The target is a histidine kinase-like ATPase domain protein from Leptospira vanthielii, possibly one domain of the full protein. Its binding site combines helical surfaces with a glycine-rich loop.

Target sequence: MEPNTEKVVKIPNNLDSLSLVRQEVKTFLIDDFPLDAVGKVIFCIDEIVTNIIEHGFPNKTNSLIQVRMIKTSKDLKFIITDSGIPFDPTKKKSDTWKHLYESGSDGGFGLRSVKKIMTVEYKRLVAESLNELTLSYTRINR

Starting binder, a 76-residue minibinder: MDRSEEEILKEVRSKADEILREAKGSYKEAFKRVLKAAYEVMEEYGGELSDEFNIEMKMLLNEFRWLLRKKFAKEQ

Modelled complex:
Amino acid sequence: MEPNTEKVVKIPNNLDSLSLVRQEVKTFLIDDFPLDAVGKVIFCIDEIVTNIIEHGFPNKTNSLIQVRMIKTSKDLKFIITDSGIPFDPTKKKSDTWKHLYESGSDGGFGLRSVKKIMTVEYKRLVAESLNELTLSYTRINR
Amino acid sequence: MDRSEEEILKEVRSKADEILREAKGSYKEAFKRVLKAAYEVMEEYGGELSDEFNIEMKMLLNEFRWLLRKKFAKEQ
Repeated sequence: MEPNTEKVVKIPNNLDSLSLVRQEVKTFLIDDFPLDAVGKVIFCIDEIVTNIIEHGFPNKTNSLIQVRMIKTSKDLKFIITDSGIPFDPTKKKSDTWKHLYESGSDGGFGLRSVKKIMTVEYKRLVAESLNELTLSYTRINR
Repeated sequence: MDRSEEEILKEVRSKADEILREAKGSYKEAFKRVLKAAYEVMEEYGGELSDEFNIEMKMLLNEFRWLLRKKFAKEQ
């Protein structure tokens, strides 16, 4: 059985709190993963959590976003849960660069790139009224 | 990523740095200017851009997103 290490971070659903998640992810990875992989994972987490904050709470309620981080010698997994409305970012169509510029959107512009870096799975936990996103990364170079 | 793509990234970074230095008003307006700069530089080159370039550009824009948010949070 392969041992794992786990950490859980909870933040309010606002962008000012996302810097804590970035710092915790970096600390969780920096001693075990190459710097370029750490940078790419932080980008993925930034994009996903920003998307949740920008789109998941249209009524601006005070809710928490939980980021569970799990690593083994080979694998890395992030399980991100939020109590927002049902919203599956993996179904969002990518905008062209022109559309991004014209709309001024700062959420979701990198979701297609996230899917090229990590495996992303969405699940709506109906009984709990939660969204769950699982991001997975296997230590395969590049 | 070829030299042209690296030059695009460098030019966008330079323009985004200037926008960051001079930013006024709101985070959202400043970031829109960064997106505009990136779009205009990419249009100027006109060529097909690789998947690797798209990832690198998005990571660059994400870094400026955070720098701008940090700047405007301090200035409240």

The starting binder's helix 2 lies against target W97, Y101 and the loop carrying D106 and F109. Its helix 3 runs across target F43 and the acidic pair D46 and E47. All structures and outcomes here come from prediction, not measurement, and may not reflect real binding. Each variant edits the parent, meaning the best binder so far, and is compared with it.

## Variant 1: positions 62 and 65

According to the prediction, N62->M with R65->F makes the binder worse at holding the target. In the parent, both helix 3 residues make polar contacts: N62 hydrogen-bonds to target D46, and R65 forms a salt bridge with target E47. The variant has no reliable placement, but hydrophobic side chains plausibly leave these acids without partners. The parent stays.

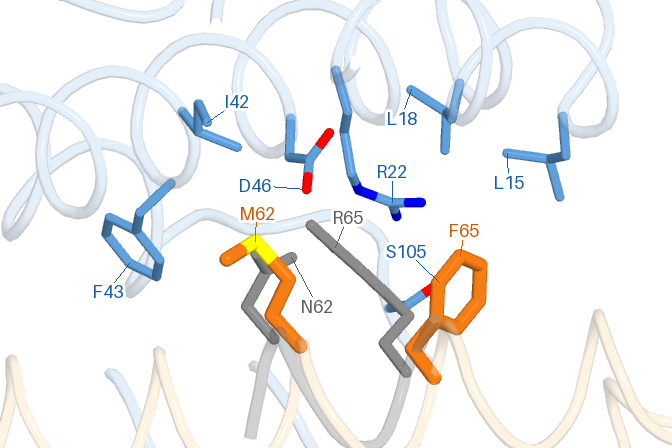
N62->M and R65->F near target F43 and D46, with old side chains gray, new ones orange and target residues blue. The close-ups each come from a single predicted structure, whose polar contacts are dashed; a bond that most other predictions lack is treated as absent in the text.

## Variant 2: positions 36 and 59

If we introduce K36->F and M59->A, we expect looser binding. The parent's K36, on helix 2, rests against target Y101, and its M59, on helix 3, covers target K40 and F43. Alanine probably cannot fill the space methionine leaves, though the modelled complex is too uncertain to show which edit matters. Neither is kept.

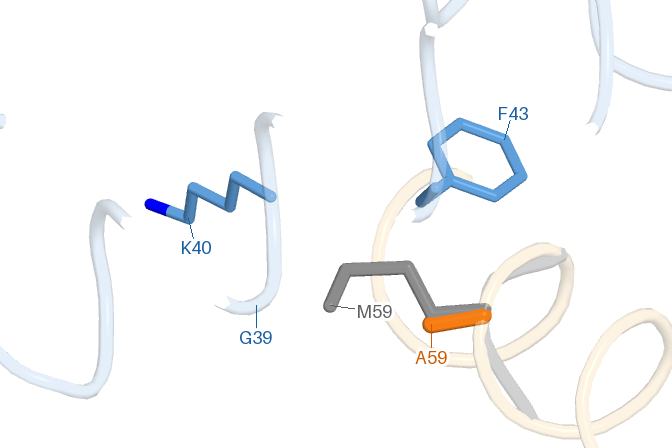
M59->A near target G39, K40 and F43, with the variant laid onto the parent's pose.

## Variant 3: positions 35 and 62

L35->I with N62->Q likely gives a tighter binder than the parent. On helix 2, L35 only grazes target L100 and Y101, whereas isoleucine packs against both. Glutamine keeps asparagine's amide but reaches one carbon further, trading the hydrogen bond to target D46 for bonds to R22, E47 and the F43 backbone. Binder R65 and R69 also gain salt bridges, to target D46 and E54 respectively. Either edit could contribute, and both are carried forward.

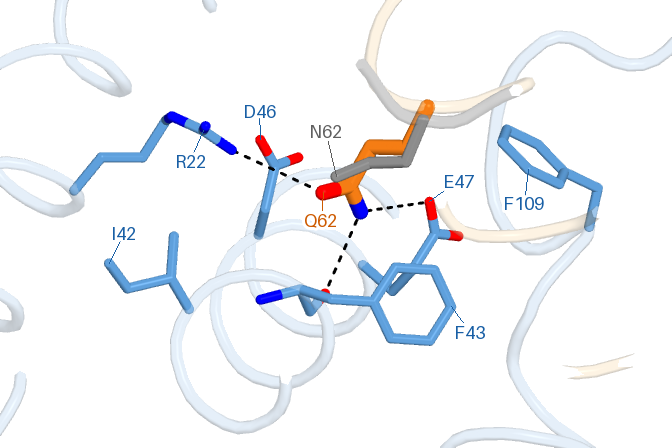
N62->Q among target R22, F43, D46 and E47.

## Variant 4: positions 54 and 65

Relative to the parent, N54->Y with R65->H makes the predicted interaction far weaker, leaving no dependable pose. In helix 3 of the parent, N54 hydrogen-bonds to target W97, and R65 pairs with target D46 and E47. Histidine, shorter and mostly uncharged, is unlikely to bridge both acids, and tyrosine may crowd the tryptophan. The parent stands.

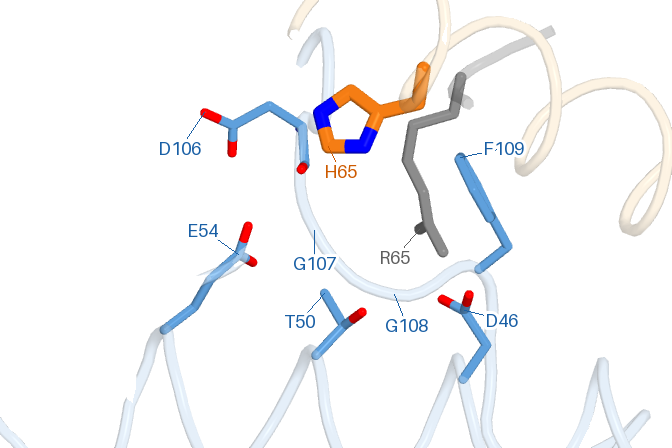
R65->H near target D46, D106 and F109.

## Variant 5: positions 51 and 73

Upon D51->E and A73->K, the complex is predicted to form more readily. The longer acid at 51 moves its salt bridge from target K116 to R112 while still lying against K116. At the far end of helix 3, lysine reaches target D16, where alanine has no lasting contact. Matching charges at both ends may secure the helix, and this variant becomes the parent.

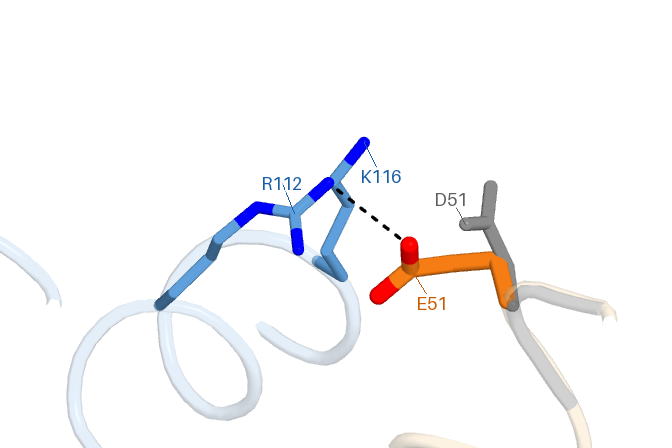
D51->E beside target R112 and K116.

## Variant 6: position 58

Modelled with the target, the K58->A variant is seemingly a stronger binder. In helix 3, K58 lies among target F43, W97 and F109 and hydrogen-bonds to the F109 backbone; alanine touches only F43. Since contacts are lost, they do not explain the gain. Perhaps a long, charged side chain is costly to bury among aromatic rings, and alanine also favors a helix. The edit is kept.

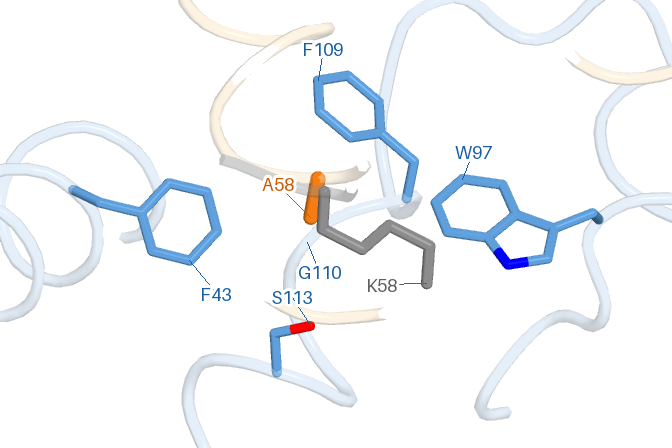
K58->A near target F43, W97 and F109.

## Variant 7: positions 51 and 58

The prediction is that E51->D with A58->Y makes the binder much worse at holding the target. Aspartate gives up target R112 and pairs with K116 again. Tyrosine contacts target F43, W97, F109 and G110, while binder Q62 loses touch with F109. Bulk at 58 may hinder seating despite the added contacts, but the reversal at 51 could share the cost. Both edits are dropped.

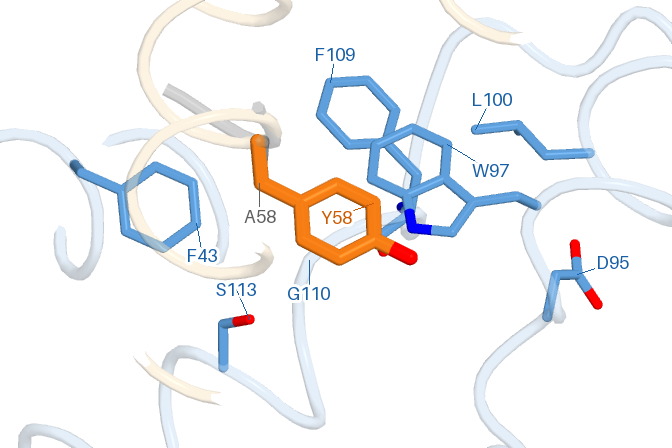
A58->Y among target F43, W97, F109 and G110.

## Variant 8: positions 31 and 32

With F31->M and K32->R in helix 2, we expect tighter binding. Methionine keeps phenylalanine's contacts with target D106 and F109. Arginine hydrogen-bonds to the backbone of target G104, which lysine only brushes, and also meets D106. Binder K28 and I35 now contact D106 too, while binder Y27 loses it and I35 leaves target Y101. The helix may fit the loop better this way, and both edits pass into the parent.

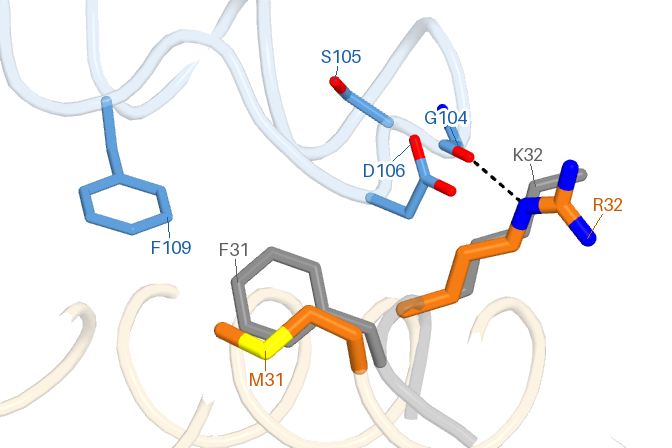
F31->M and K32->R against target G104, D106 and F109.

## Variant 9: positions 35 and 40

I35->S with E40->K probably yields a looser binder. Serine leaves target D106 for L100 and a hydrogen bond to the G104 backbone, while lysine loses most of glutamate's contact with target Y101. Binder K28 and M31 also come away from the target loop, suggesting that helix 2 sits less well. The parent is retained.

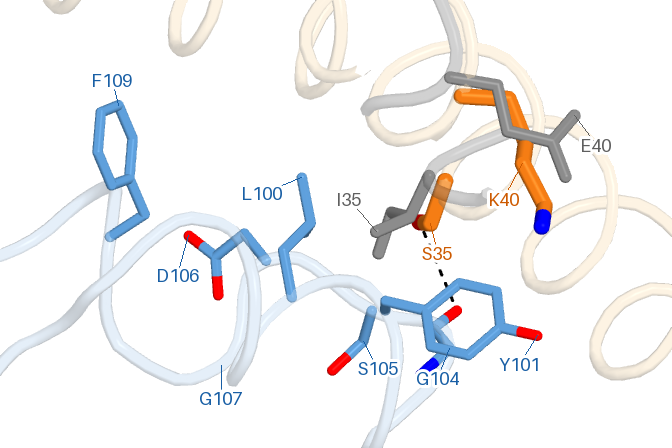
I35->S and E40->K near target L100, Y101, G104 and D106.

## Variant 10: positions 14 and 16

Against the parent, S14->P with A16->L makes the computed interaction neither stronger nor weaker. Both positions lie in helix 1 and make no sustained target contact before or after. Proline usually strains a helix, so this tie says little about folding. Neither edit is adopted.

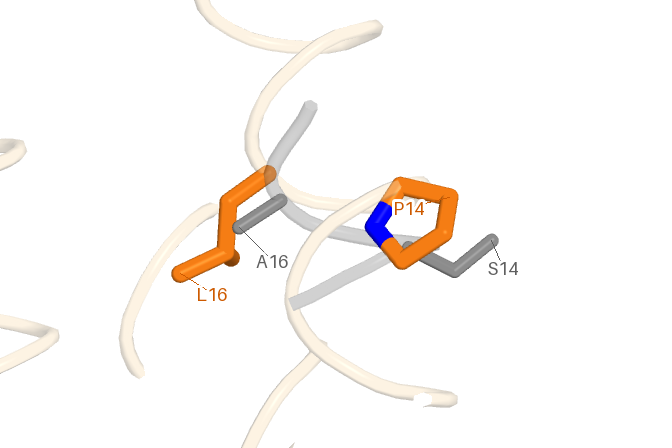
S14->P and A16->L, with no target residue close enough to draw.

## Variant 11: positions 56 and 66

Upon E56->Y and W66->E in helix 3, the modelled complex forms about as readily. E56 hardly reaches target K40, whereas tyrosine hydrogen-bonds to target D36. W66 spreads over target L18, S19 and R22, whereas glutamate keeps only R22, adding a salt bridge. Polar gains may offset the lost packing. The parent remains.

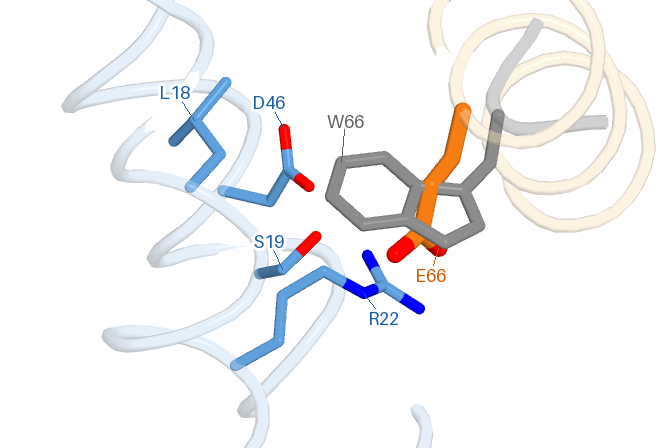
W66->E near target L18, S19 and R22.

## Variant 12: positions 27 and 32

In the model, the Y27->K, R32->I variant seems no different as a binder. Y27 only skims target D106, so little is lost with lysine. Isoleucine still lies against target G104 and D106 without arginine's backbone hydrogen bond, which therefore looks dispensable here, although binder E40 gains a hydrogen bond to target Y101. The edits are set aside.

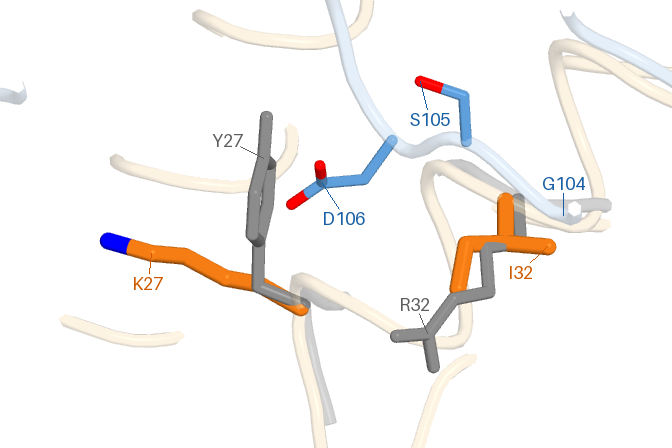
Y27->K and R32->I near target G104, S105 and D106.

## Variant 13: position 55

By the prediction, I55->H leaves the binder worse at holding the target. This helix 3 isoleucine packs against target S113 and I117. Histidine hydrogen-bonds to S113 and touches K116 but abandons I117, and binder M59 loses target K40. A polar ring seems a poor substitute for hydrophobic packing here, so I55 stays.

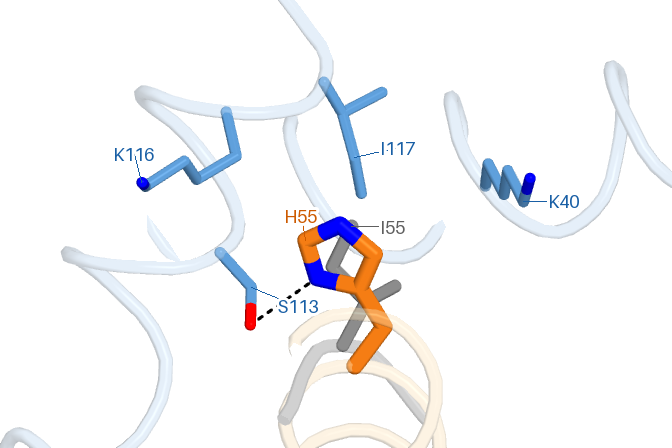
I55->H near target S113, K116 and I117.

## Variant 14: positions 2 and 28

If we introduce D2->S and K28->R, predicted binding holds steady. Position 2, in the binder's opening loop, has no stable target contact either way. On helix 2, arginine adds a salt bridge to lysine's existing contact with target D106. Exposed salt bridges often gain little because water competes for the charges, which may apply here. The parent is unchanged.

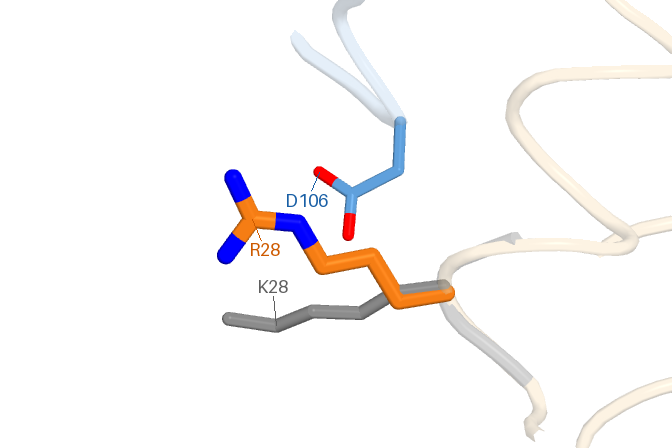
K28->R beside target D106.

## Variant 15: positions 32 and 39

R32->K with Y39->S likely loosens the binder's hold. Lysine loses arginine's contacts with target G104 and D106, and serine loses tyrosine's with target W97, K98 and Y101. Binder M31 also slips off target F109. Helix 2 thus gives up support in two places, and their shares of the cost cannot be separated. Neither edit is kept.

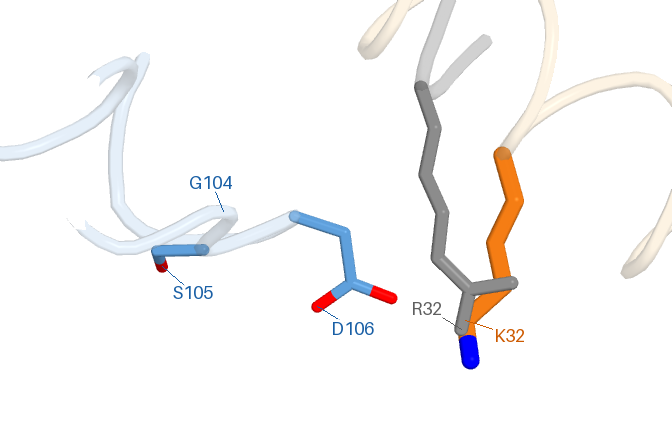
R32->K near target G104, S105 and D106.

## Variant 16: positions 28 and 54

Relative to the parent, K28->R with N54->Q leaves the predicted interaction about as strong. Arginine again forms a salt bridge with target D106, and glutamine preserves asparagine's hydrogen bond to target W97. An amide of either length appears to suit position 54. The parent carries on.

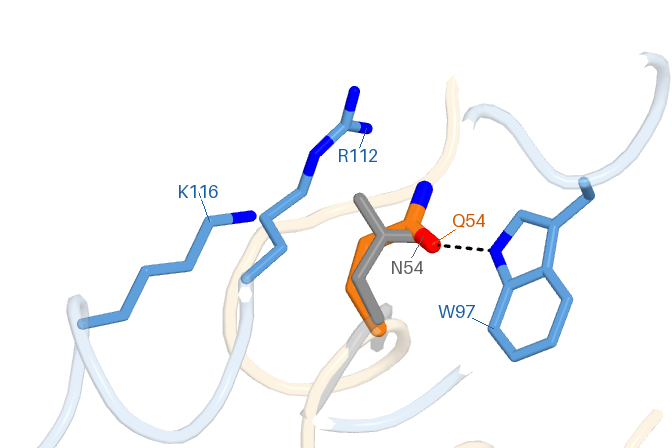
N54->Q near target W97, R112 and K116.

## Variant 17: positions 39 and 62

Upon Y39->D and Q62->I, the complex is expected to form far less readily, and no trustworthy arrangement emerges. Aspartate puts a charge where tyrosine meets the rings of target W97 and Y101. Isoleucine cannot supply glutamine's hydrogen bonds to target R22, E47 and the F43 backbone. Either mismatch could be responsible, and both edits are discarded.

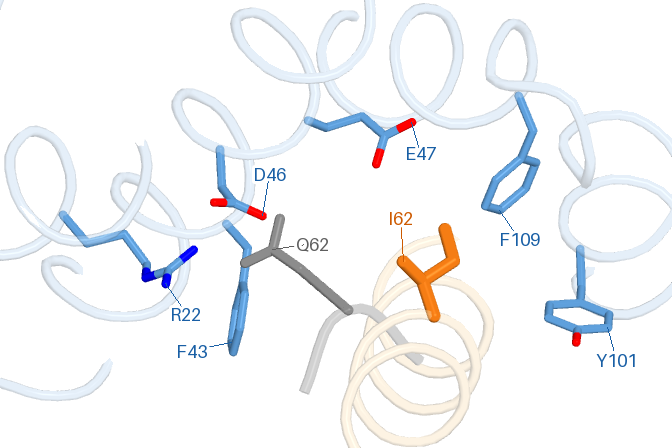
Q62->I near target R22, F43, D46 and E47.

## Variant 18: position 36

Modelled in the complex, the K36->R variant appears to bind much as the parent does. Both long, basic side chains lie against target Y101. Arginine adds a hydrogen bond to it without evident benefit, so K36 stays.

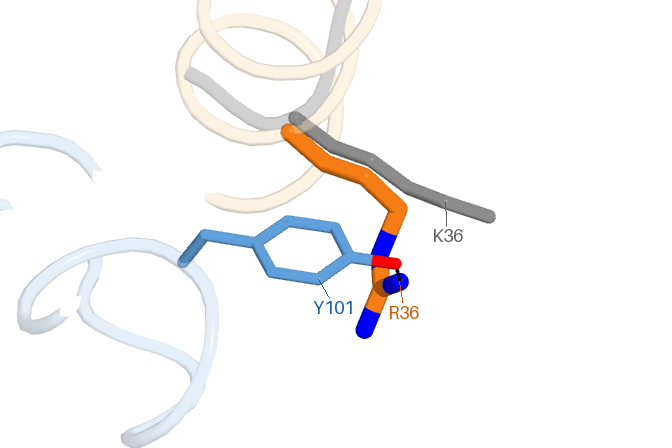
K36->R beside target Y101.

## The resulting design

The best design overall is variant 8, which carries F31->M, K32->R, L35->I, D51->E, K58->A, N62->Q and A73->K. It is predicted to bind far better than the starting binder, with a confidently modelled interface.

Final sequence: MDRSEEEILKEVRSKADEILREAKGSYKEAMRRVIKAAYEVMEEYGGELSEEFNIEMAMLLQEFRWLLRKKFKKEQ

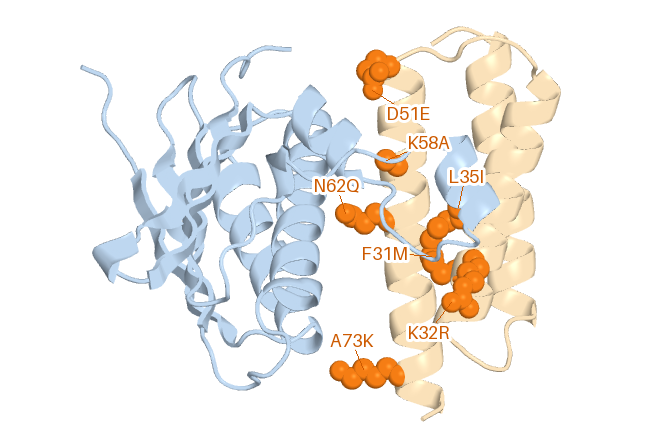
The final complex, with the target pale blue, the binder pale orange and side chains that differ from the start as orange spheres.

## What this target asks of a binder

On binder helix 3, the predictions favor a small side chain at 58, beside target F43, and a hydrophobic one at 55, against target I117. These are the clearest lessons, because each rests on a single edit. Evidence from paired edits favors methionine at 59, an amide at 54 for target W97, and glutamine at 62 with arginine at 65 for the charged patch of target R22, D46 and E47. Glutamate at 51 and lysine at 73 complement target R112 and D16.

On binder helix 2, the predictions favor tyrosine at 39 against target W97 and Y101, with methionine at 31, isoleucine at 35 and arginine or isoleucine at 32 along the target loop. Lysine and arginine serve about equally at 28 and 36.

The predictions argue against bulk at 58, histidine at 55, hydrophobic replacements at 62 and 65, and small side chains at 35, 39 and 59, though most of these edits have partners that may share the cost. An extra hydrogen bond or salt bridge at the rim does not by itself promise better predicted binding.